The target was the carrier domain of the PKS-NRPS hybrid synthetase swnK from Metarhizium robertsii.

Target sequence: QPTSELEQRIQAIWSDILGHDRFGIEDNFFRIGGDSVRIIRMQAALEKQLHRPVPTPKLFEHYTIKALAAYLAGTG

Starting nanobody, numbered sequentially along the chain: QVQLVETGGGLVQPGGSLRLSCTASGFDQEMLLWYWVRQAPGKGLEWLSEIETPLVHDSYADSVKGRFTISRDNAKNTLYLQMNSLQPDDTAVYFCAKAVALAPEQGRSQNYWGQGTQVTVSS

The two are predicted to dock like this:
């Protein structure tokens, strides 16, 4: 269950990219339909919504909604 | 040995059109997803479009929606990108990429990339 605005935004982006919403905030992006090209798509969506750069390596490192939201909240 | 080969790039005037092709060979597994991605000079990779098997569902980046059309010919193992109303900012190397399931029961896949084809839009 998403518990923050960032988690909710990431969940919406993942649902759009993956074409379904059957996952939670601790699911591994790469086990539910994600791949390296979909990381590029996610990066573009995040940068557009958050108006800040999001380095591609960080999306590979923080591959759950929970971890990615925590990373983004910490780097402001 | 798997291979993706892009063709159809070239020099075109603003407002012009090009059709890119990407031919796949050496794959012995069903394709899950095919992508078009581009890289403009000095920029990072930009996802443009994808087409998903077996449901013929396609998606586009906002920057190309309405101007670019992705399609495929399964008999020829070929992916296409029809590009209309080209502008100087569409100048880039265009790559096709493909996701193939390696361990479907574990949700794992492998991405493969072509060498790219140059598209230059200039008057």
């Amino acid at each position: 269950q998403p518990t923050s605005e960032l988690e909710q935004r990431i969940q919406a982006i993942w649902s759009d990219i993956l074409g379904h919403d059957r996952f939670g905030i601790e699911d591994n992006f790469f086990r539910i339909g994600g791949d390296s090209v979909r990381i590029i798509r996610m990066q573009a969506a995040l940068e557009k919504q958050l108006h800040r750069p999001v380095p591609t390596p960080k999306l590979f490192e923080h591959y759950t909604i929970k971890a990615l939201a925590a990373y983004l909240a910490g780097t402001g | 040995q798997v291979q993706l080969v892009e063709t159809g790039g070239g020099l075109v005037q603003p407002g012009g059109s090009l059709r890119l092709s990407c031919t796949a060979s050496g794959f012995d597994q069903e394709m899950l997803l095919w992508y078009w991605v581009r890289q403009a000079p000095g920029k990072g990779l930009e996802w443009l479009s994808e087409i998903e098997t077996p449901l013929v569902h396609d998606s586009y980046a906002d920057s190309v929606k309405g101007r670019f059309t992705i399609s495929r010919d399964n008999a020829k193992n070929t992916l296409y990108l029809q590009m209309n109303s080209l502008q100087p900012d569409d100048t880039a190397v265009y790559f096709c990429a493909k996701a193939v399931a390696l361990a479907p029961e574990q949700g794992r896949s492998q991405n493969y990339w072509g060498q790219g084809t140059q598209v230059t839009v200039s008057s």

All structures here were predicted by computer, and each outcome reflects a calculation on the modelled interface, not a measurement.

## Mutant 1: E50Q

With E50Q in the nanobody's CDR2, predicted affinity fell steeply. E50 had formed salt bridges with the target's R38 and R41, whereas the mutant could not be placed reliably on the target. Glutamine has nearly the shape of glutamate but no charge, which suggests that these arginines need an acidic partner here.

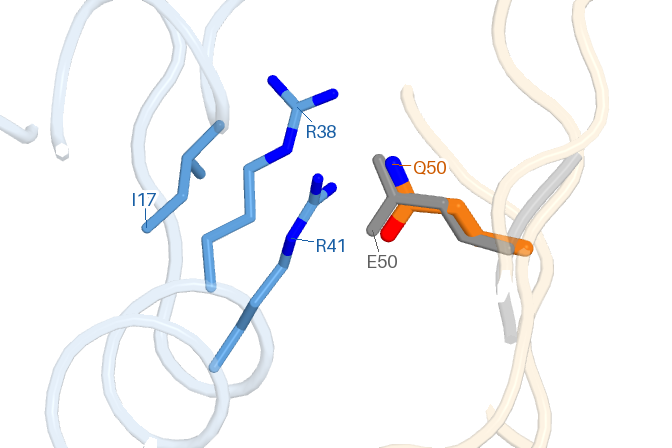
E50Q beside target I17, R38 and R41, with the old side chain in gray, the new one in orange and target residues in blue. The close-ups each come from a single predicted structure, whose polar contacts are dashed; some don't hold up in repeat predictions, and the text doesn't count them.

## Mutant 2: Y35V

The CDR1 mutation Y35V badly underperformed the starting design in silico. The binder's tyrosine had hydrogen-bonded to target D35 and rested against target D35, V37 and R38. With valine, no dependable complex emerged, probably because it is too short to cover that surface and its side chain cannot hydrogen-bond.

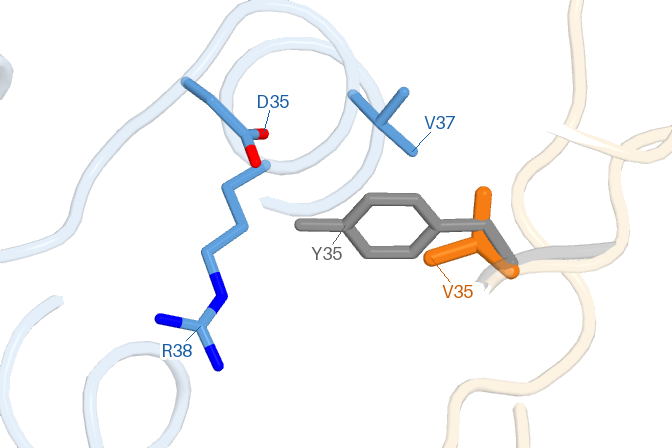
Y35V with target D35, V37 and R38.

## Mutant 3: Y35L

Y35L put leucine at the same position, and predicted affinity dropped sharply. Leucine reaches farther than valine, yet the binding mode remained uncertain. A longer hydrophobic chain apparently could not replace the flat ring and the hydroxyl that met target D35.

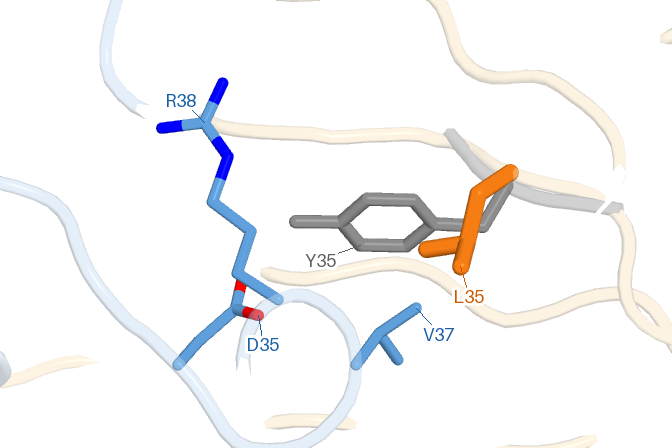
Y35L next to target D35, V37 and R38.

## Mutant 4: L33I

L33I, also in CDR1, outperformed the start by a wide margin in silico and became the working design. Leucine had leaned on target R38, while isoleucine only grazed target D35 and R38. Such light contacts do not explain so large a gain. One possibility is that leucine's particular shape sat awkwardly beside R38, which the binder's E50 and E52 also engaged.

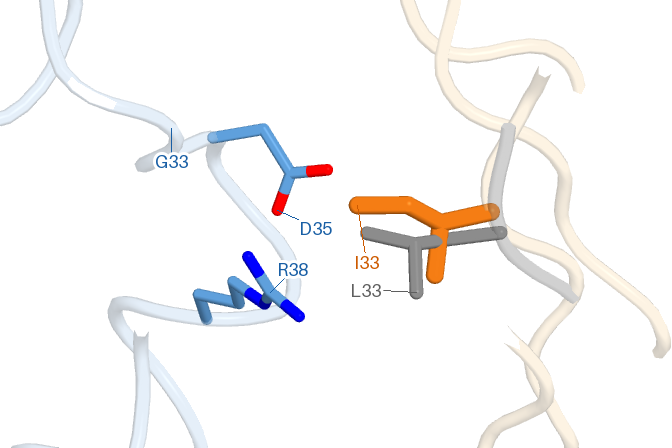
L33I near target G33, D35 and R38.

## Mutant 5: Y35W

Adding Y35W to the working design sent predicted affinity far down. No convincing arrangement replaced the tyrosine's contacts with target D35, V37 and R38. Tryptophan is aromatic too, but it is bulkier and holds its hydrogen-bond donor elsewhere, so it may not have fitted the same space.

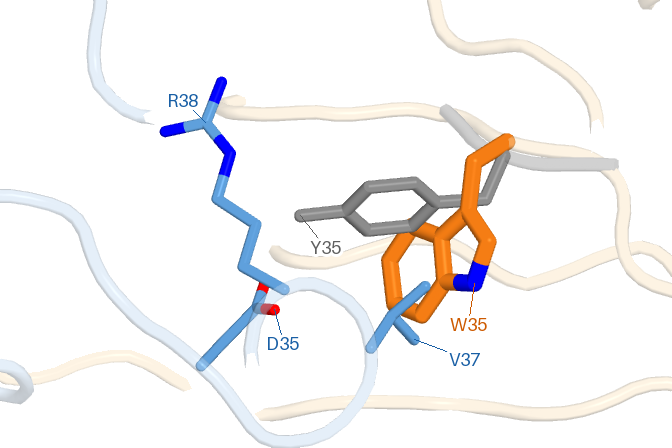
Y35W alongside target D35, V37 and R38.

## Mutant 6: A99I

In CDR3, A99I underperformed heavily in silico. Alanine had made only glancing contact with target D35, and the isoleucine mutant had no trustworthy placement. A branched, oily side chain could have crowded that aspartate while offering nothing to its charge.

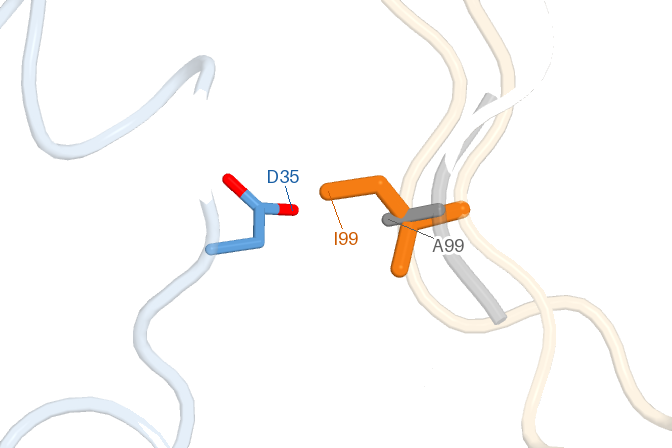
A99I beside target D35.

## Mutant 7: A99K and P104E

The CDR3 mutations A99K and P104E came together, and predicted affinity plunged. The binder's A99 had brushed target D35, P104 had lacked any consistent partner, and the new complex was too uncertain to read. Lysine might seem a natural match for aspartate, but a shortage of room at position 99 would fit both this result and A99I. A contribution from P104E could not be excluded.

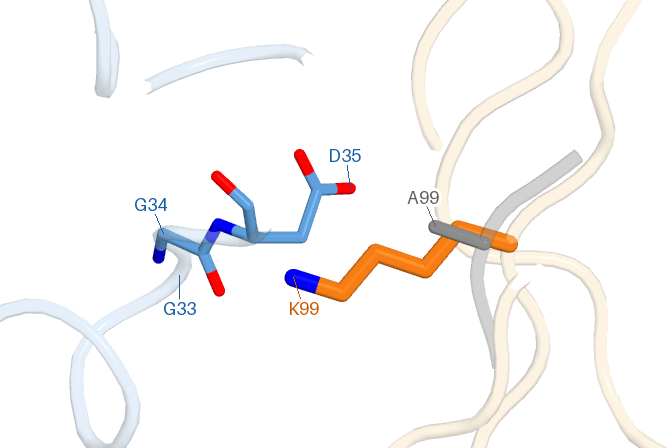
A99K with target G33, G34 and D35.

## Mutant 8: P104M

P104M left predicted affinity essentially unchanged and was not kept. Neither proline nor methionine made lasting contact with the target, so the added hydrophobic surface presumably had nothing to bury itself against.

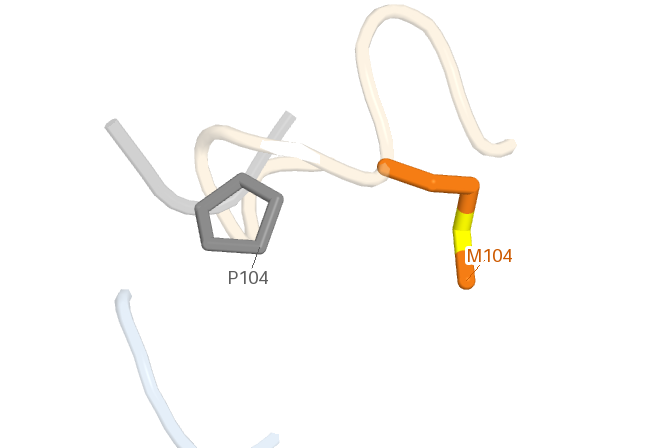
P104M, with no target residue near enough to draw.

## Mutant 9: I33V

Predicted affinity rose with I33V, which joined the working design. Isoleucine had skimmed target D35 and R38, and valine kept only a faint contact with R38. Removing a methyl group may have helped the neighboring polar groups settle: in this design, the binder's Y35 also hydrogen-bonded to target R38.

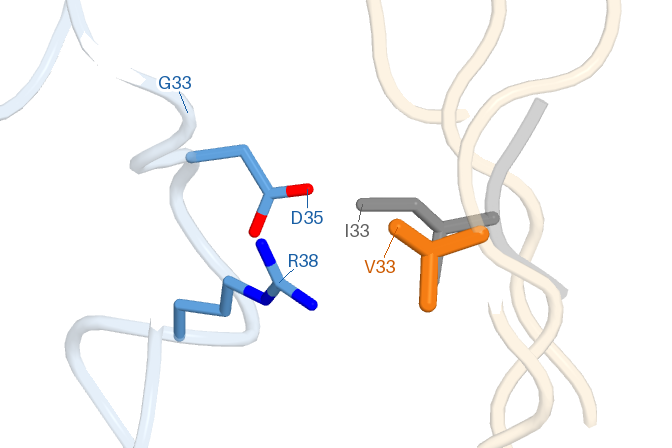
I33V near target G33, D35 and R38.

## Mutant 10: G107K and S109D

Pairing G107K with S109D in CDR3 gave a mutant that underperformed the working design in silico. G107 had lightly touched target F30 and R31, and lysine retained only the touch on F30. Aspartate at 109 traded serine's slight contacts with target G34 and D35 for a hydrogen bond to target S36.

Meanwhile, the binder's N111 lost its hydrogen bond to the backbone of that same serine. The new bond may have displaced a more useful one, though neither mutation was tested alone.

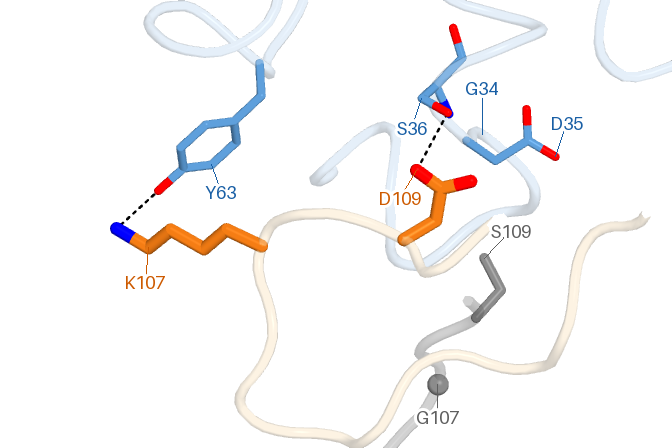
S109D and G107K with target G34, D35, S36 and Y63.

## Mutant 11: P104F

P104F performed about level with the working design in silico, so proline stayed. Phenylalanine, like proline and methionine, found no stable partner on the target. This part of CDR3 seemed to lie outside the interface.

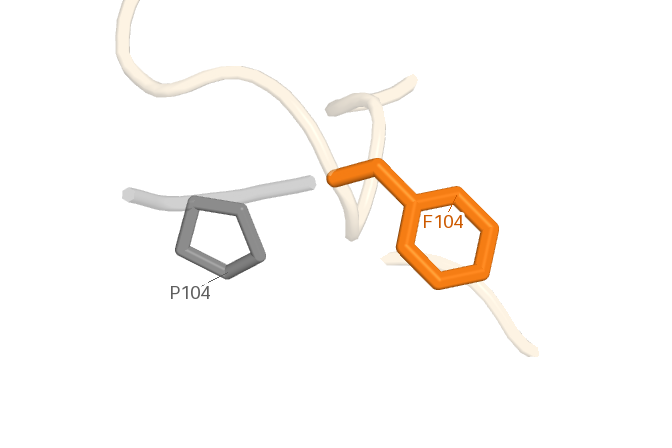
P104F, with no target residue close enough to show.

## Mutant 12: Y35F

Y35F removed only the tyrosine's hydroxyl, and predicted affinity fell drastically. In the working design, the binder's Y35 had hydrogen-bonded to target D35 and R38 while lying against both and against target V37. Phenylalanine preserved the ring but yielded no reliable complex, pointing to the hydroxyl as a key part of the interaction.

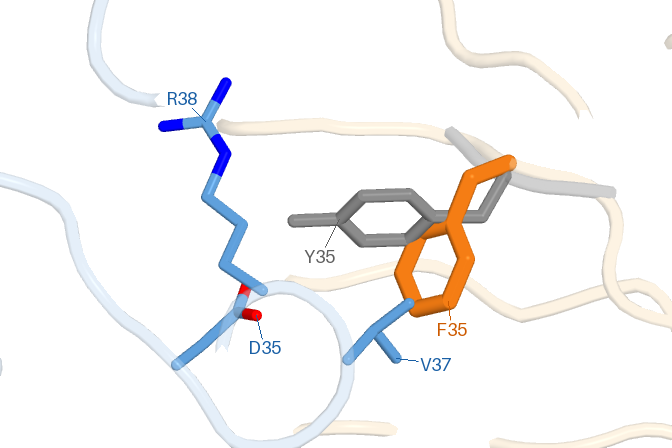
Y35F beside target D35, V37 and R38.

## Mutant 13: N111K

The CDR3 mutant N111K underperformed by a long way in silico. Asparagine had nestled against target D35 and hydrogen-bonded to the side chain and backbone of target S36. With lysine, the nanobody's placement became doubtful. A compact amide can both donate and accept hydrogen bonds, an arrangement that a long, flexible amine probably could not reproduce.

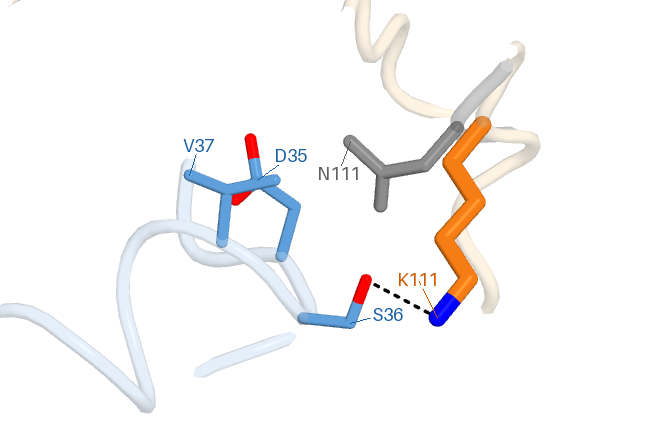
N111K next to target D35, S36 and V37.

## Mutant 14: V33R and E105K

V33R in CDR1 and E105K in CDR3 together raised predicted affinity, and both were carried forward. Where valine had scarcely reached target R38, arginine lay against it, formed a salt bridge with target D35 and hydrogen-bonded to the backbone of target G33. There were apparent costs: the new positive charge sat close to R38, and the binder's Y35 lost its hydrogen bond to that residue.

Binder position 105 had no consistent contact before or after. Arginine was thus the likelier source of the gain, but the charge reversal in E105K could have mattered from a distance.

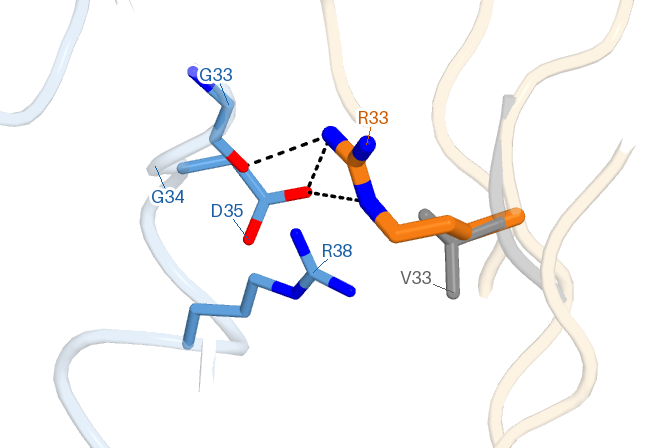
V33R with target G33, G34, D35 and R38.

## Mutant 15: Y35K and G107S

When Y35K was combined with G107S, predicted affinity fell far below that of the working design. The binder's G107 had only grazed target F30 and R31, while its Y35 had been closely engaged with target D35, V37 and R38. The mutant gave no credible geometry to inspect. Earlier results made the loss of tyrosine the main suspect, leaving the effect of G107S unknown.

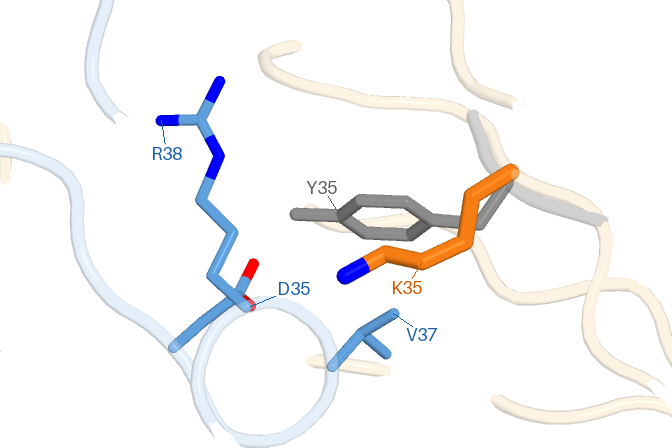
Y35K near target D35, V37 and R38.

## Mutant 16: R33L

R33L restored the original leucine and greatly underperformed the working design in silico. Leucine still pressed against target R38, but the salt bridge to target D35 and the hydrogen bond to target G33 were gone. The binder's E52 also lost its salt bridge with R38, and its R108 no longer rested on target R31. Because K105 remained, this comparison isolated position 33, suggesting that arginine's polar contacts offered something packing alone did not.

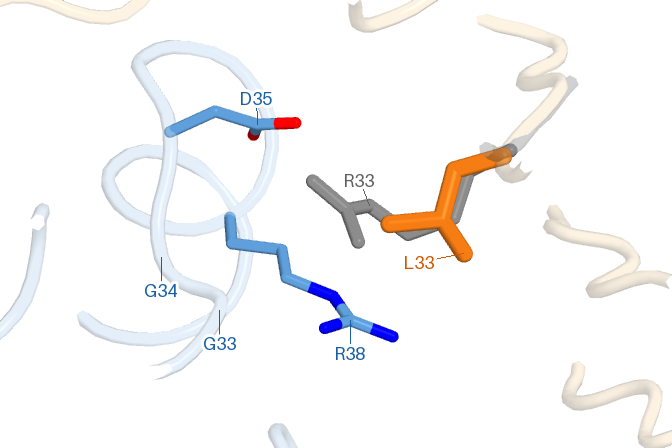
R33L alongside target G33, G34, D35 and R38.

## Mutant 17: Y35M

Y35M brought a large fall in predicted affinity. The tyrosine's hydrogen bond to target D35 and its packing across target D35, V37 and R38 gave way to an unresolved binding mode. Methionine can adapt to many hydrophobic surfaces, but flexibility seemed no substitute for a precisely held hydroxyl.

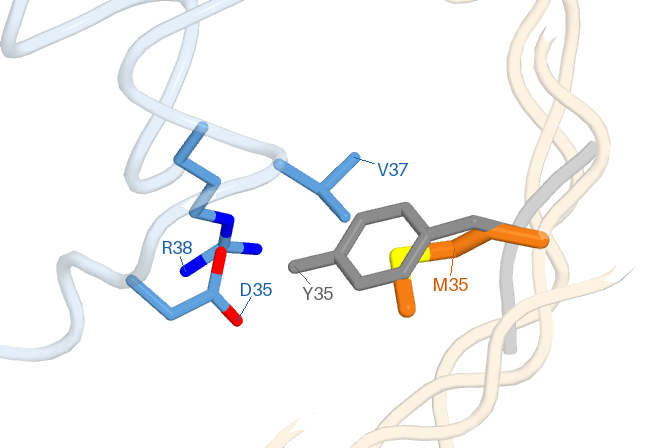
Y35M with target D35, V37 and R38.

## The resulting design

Mutant 14 was the best overall and far outperformed the start in silico, with a confidently predicted interface. It differed from the start by L33R, reached by way of isoleucine and valine, and by E105K.

Final sequence: QVQLVETGGGLVQPGGSLRLSCTASGFDQEMLRWYWVRQAPGKGLEWLSEIETPLVHDSYADSVKGRFTISRDNAKNTLYLQMNSLQPDDTAVYFCAKAVALAPKQGRSQNYWGQGTQVTVSS

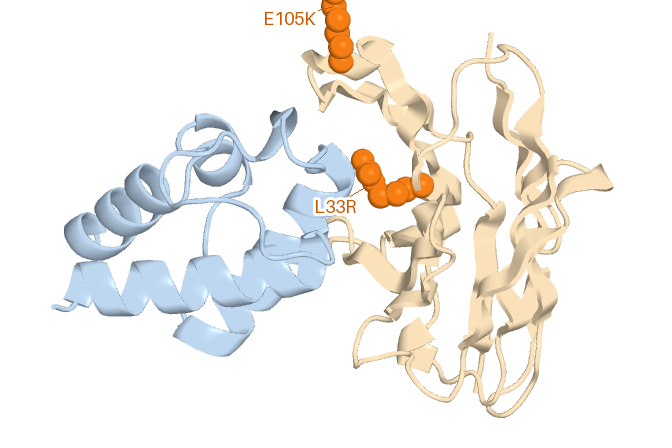
The whole final complex, with the target in pale blue, the binder in pale orange and the side chains that differ from the start as orange spheres.

## What this target wants from a binder

The predictions favored well-placed polar groups around target D35 and S36. At binder position 35, that meant tyrosine, with a ring for packing and a hydroxyl for hydrogen bonding. At 111 it meant asparagine, which hydrogen-bonded to both target residues in the final model. At binder position 33, valine beat isoleucine and isoleucine beat leucine, while the best design used arginine, introduced alongside K105, to reach target D35 and the G33 backbone.

The target's basic residues were met by acidic ones in the models: binder E50 paired with target R38 and R41, binder E52 with R38, and binder D62 with target K48. The nanobody's framework added broad hydrophobic side chains, with L45 against target I40, W47 against target R41 and W113 against target V37 and I40. In CDR3, R108 lay against target R31 despite their like charges. Of these binder positions only E50 was mutated, so the roles of the others rest on modelled contacts alone.

The predictions argued against replacing the binder's Y35, even with phenylalanine, as well as against neutralizing E50, putting lysine at 111 or returning to leucine at 33. They also disfavored bulky residues at 99 and the pairing of G107K with S109D, and they showed no benefit from large hydrophobic residues at 104.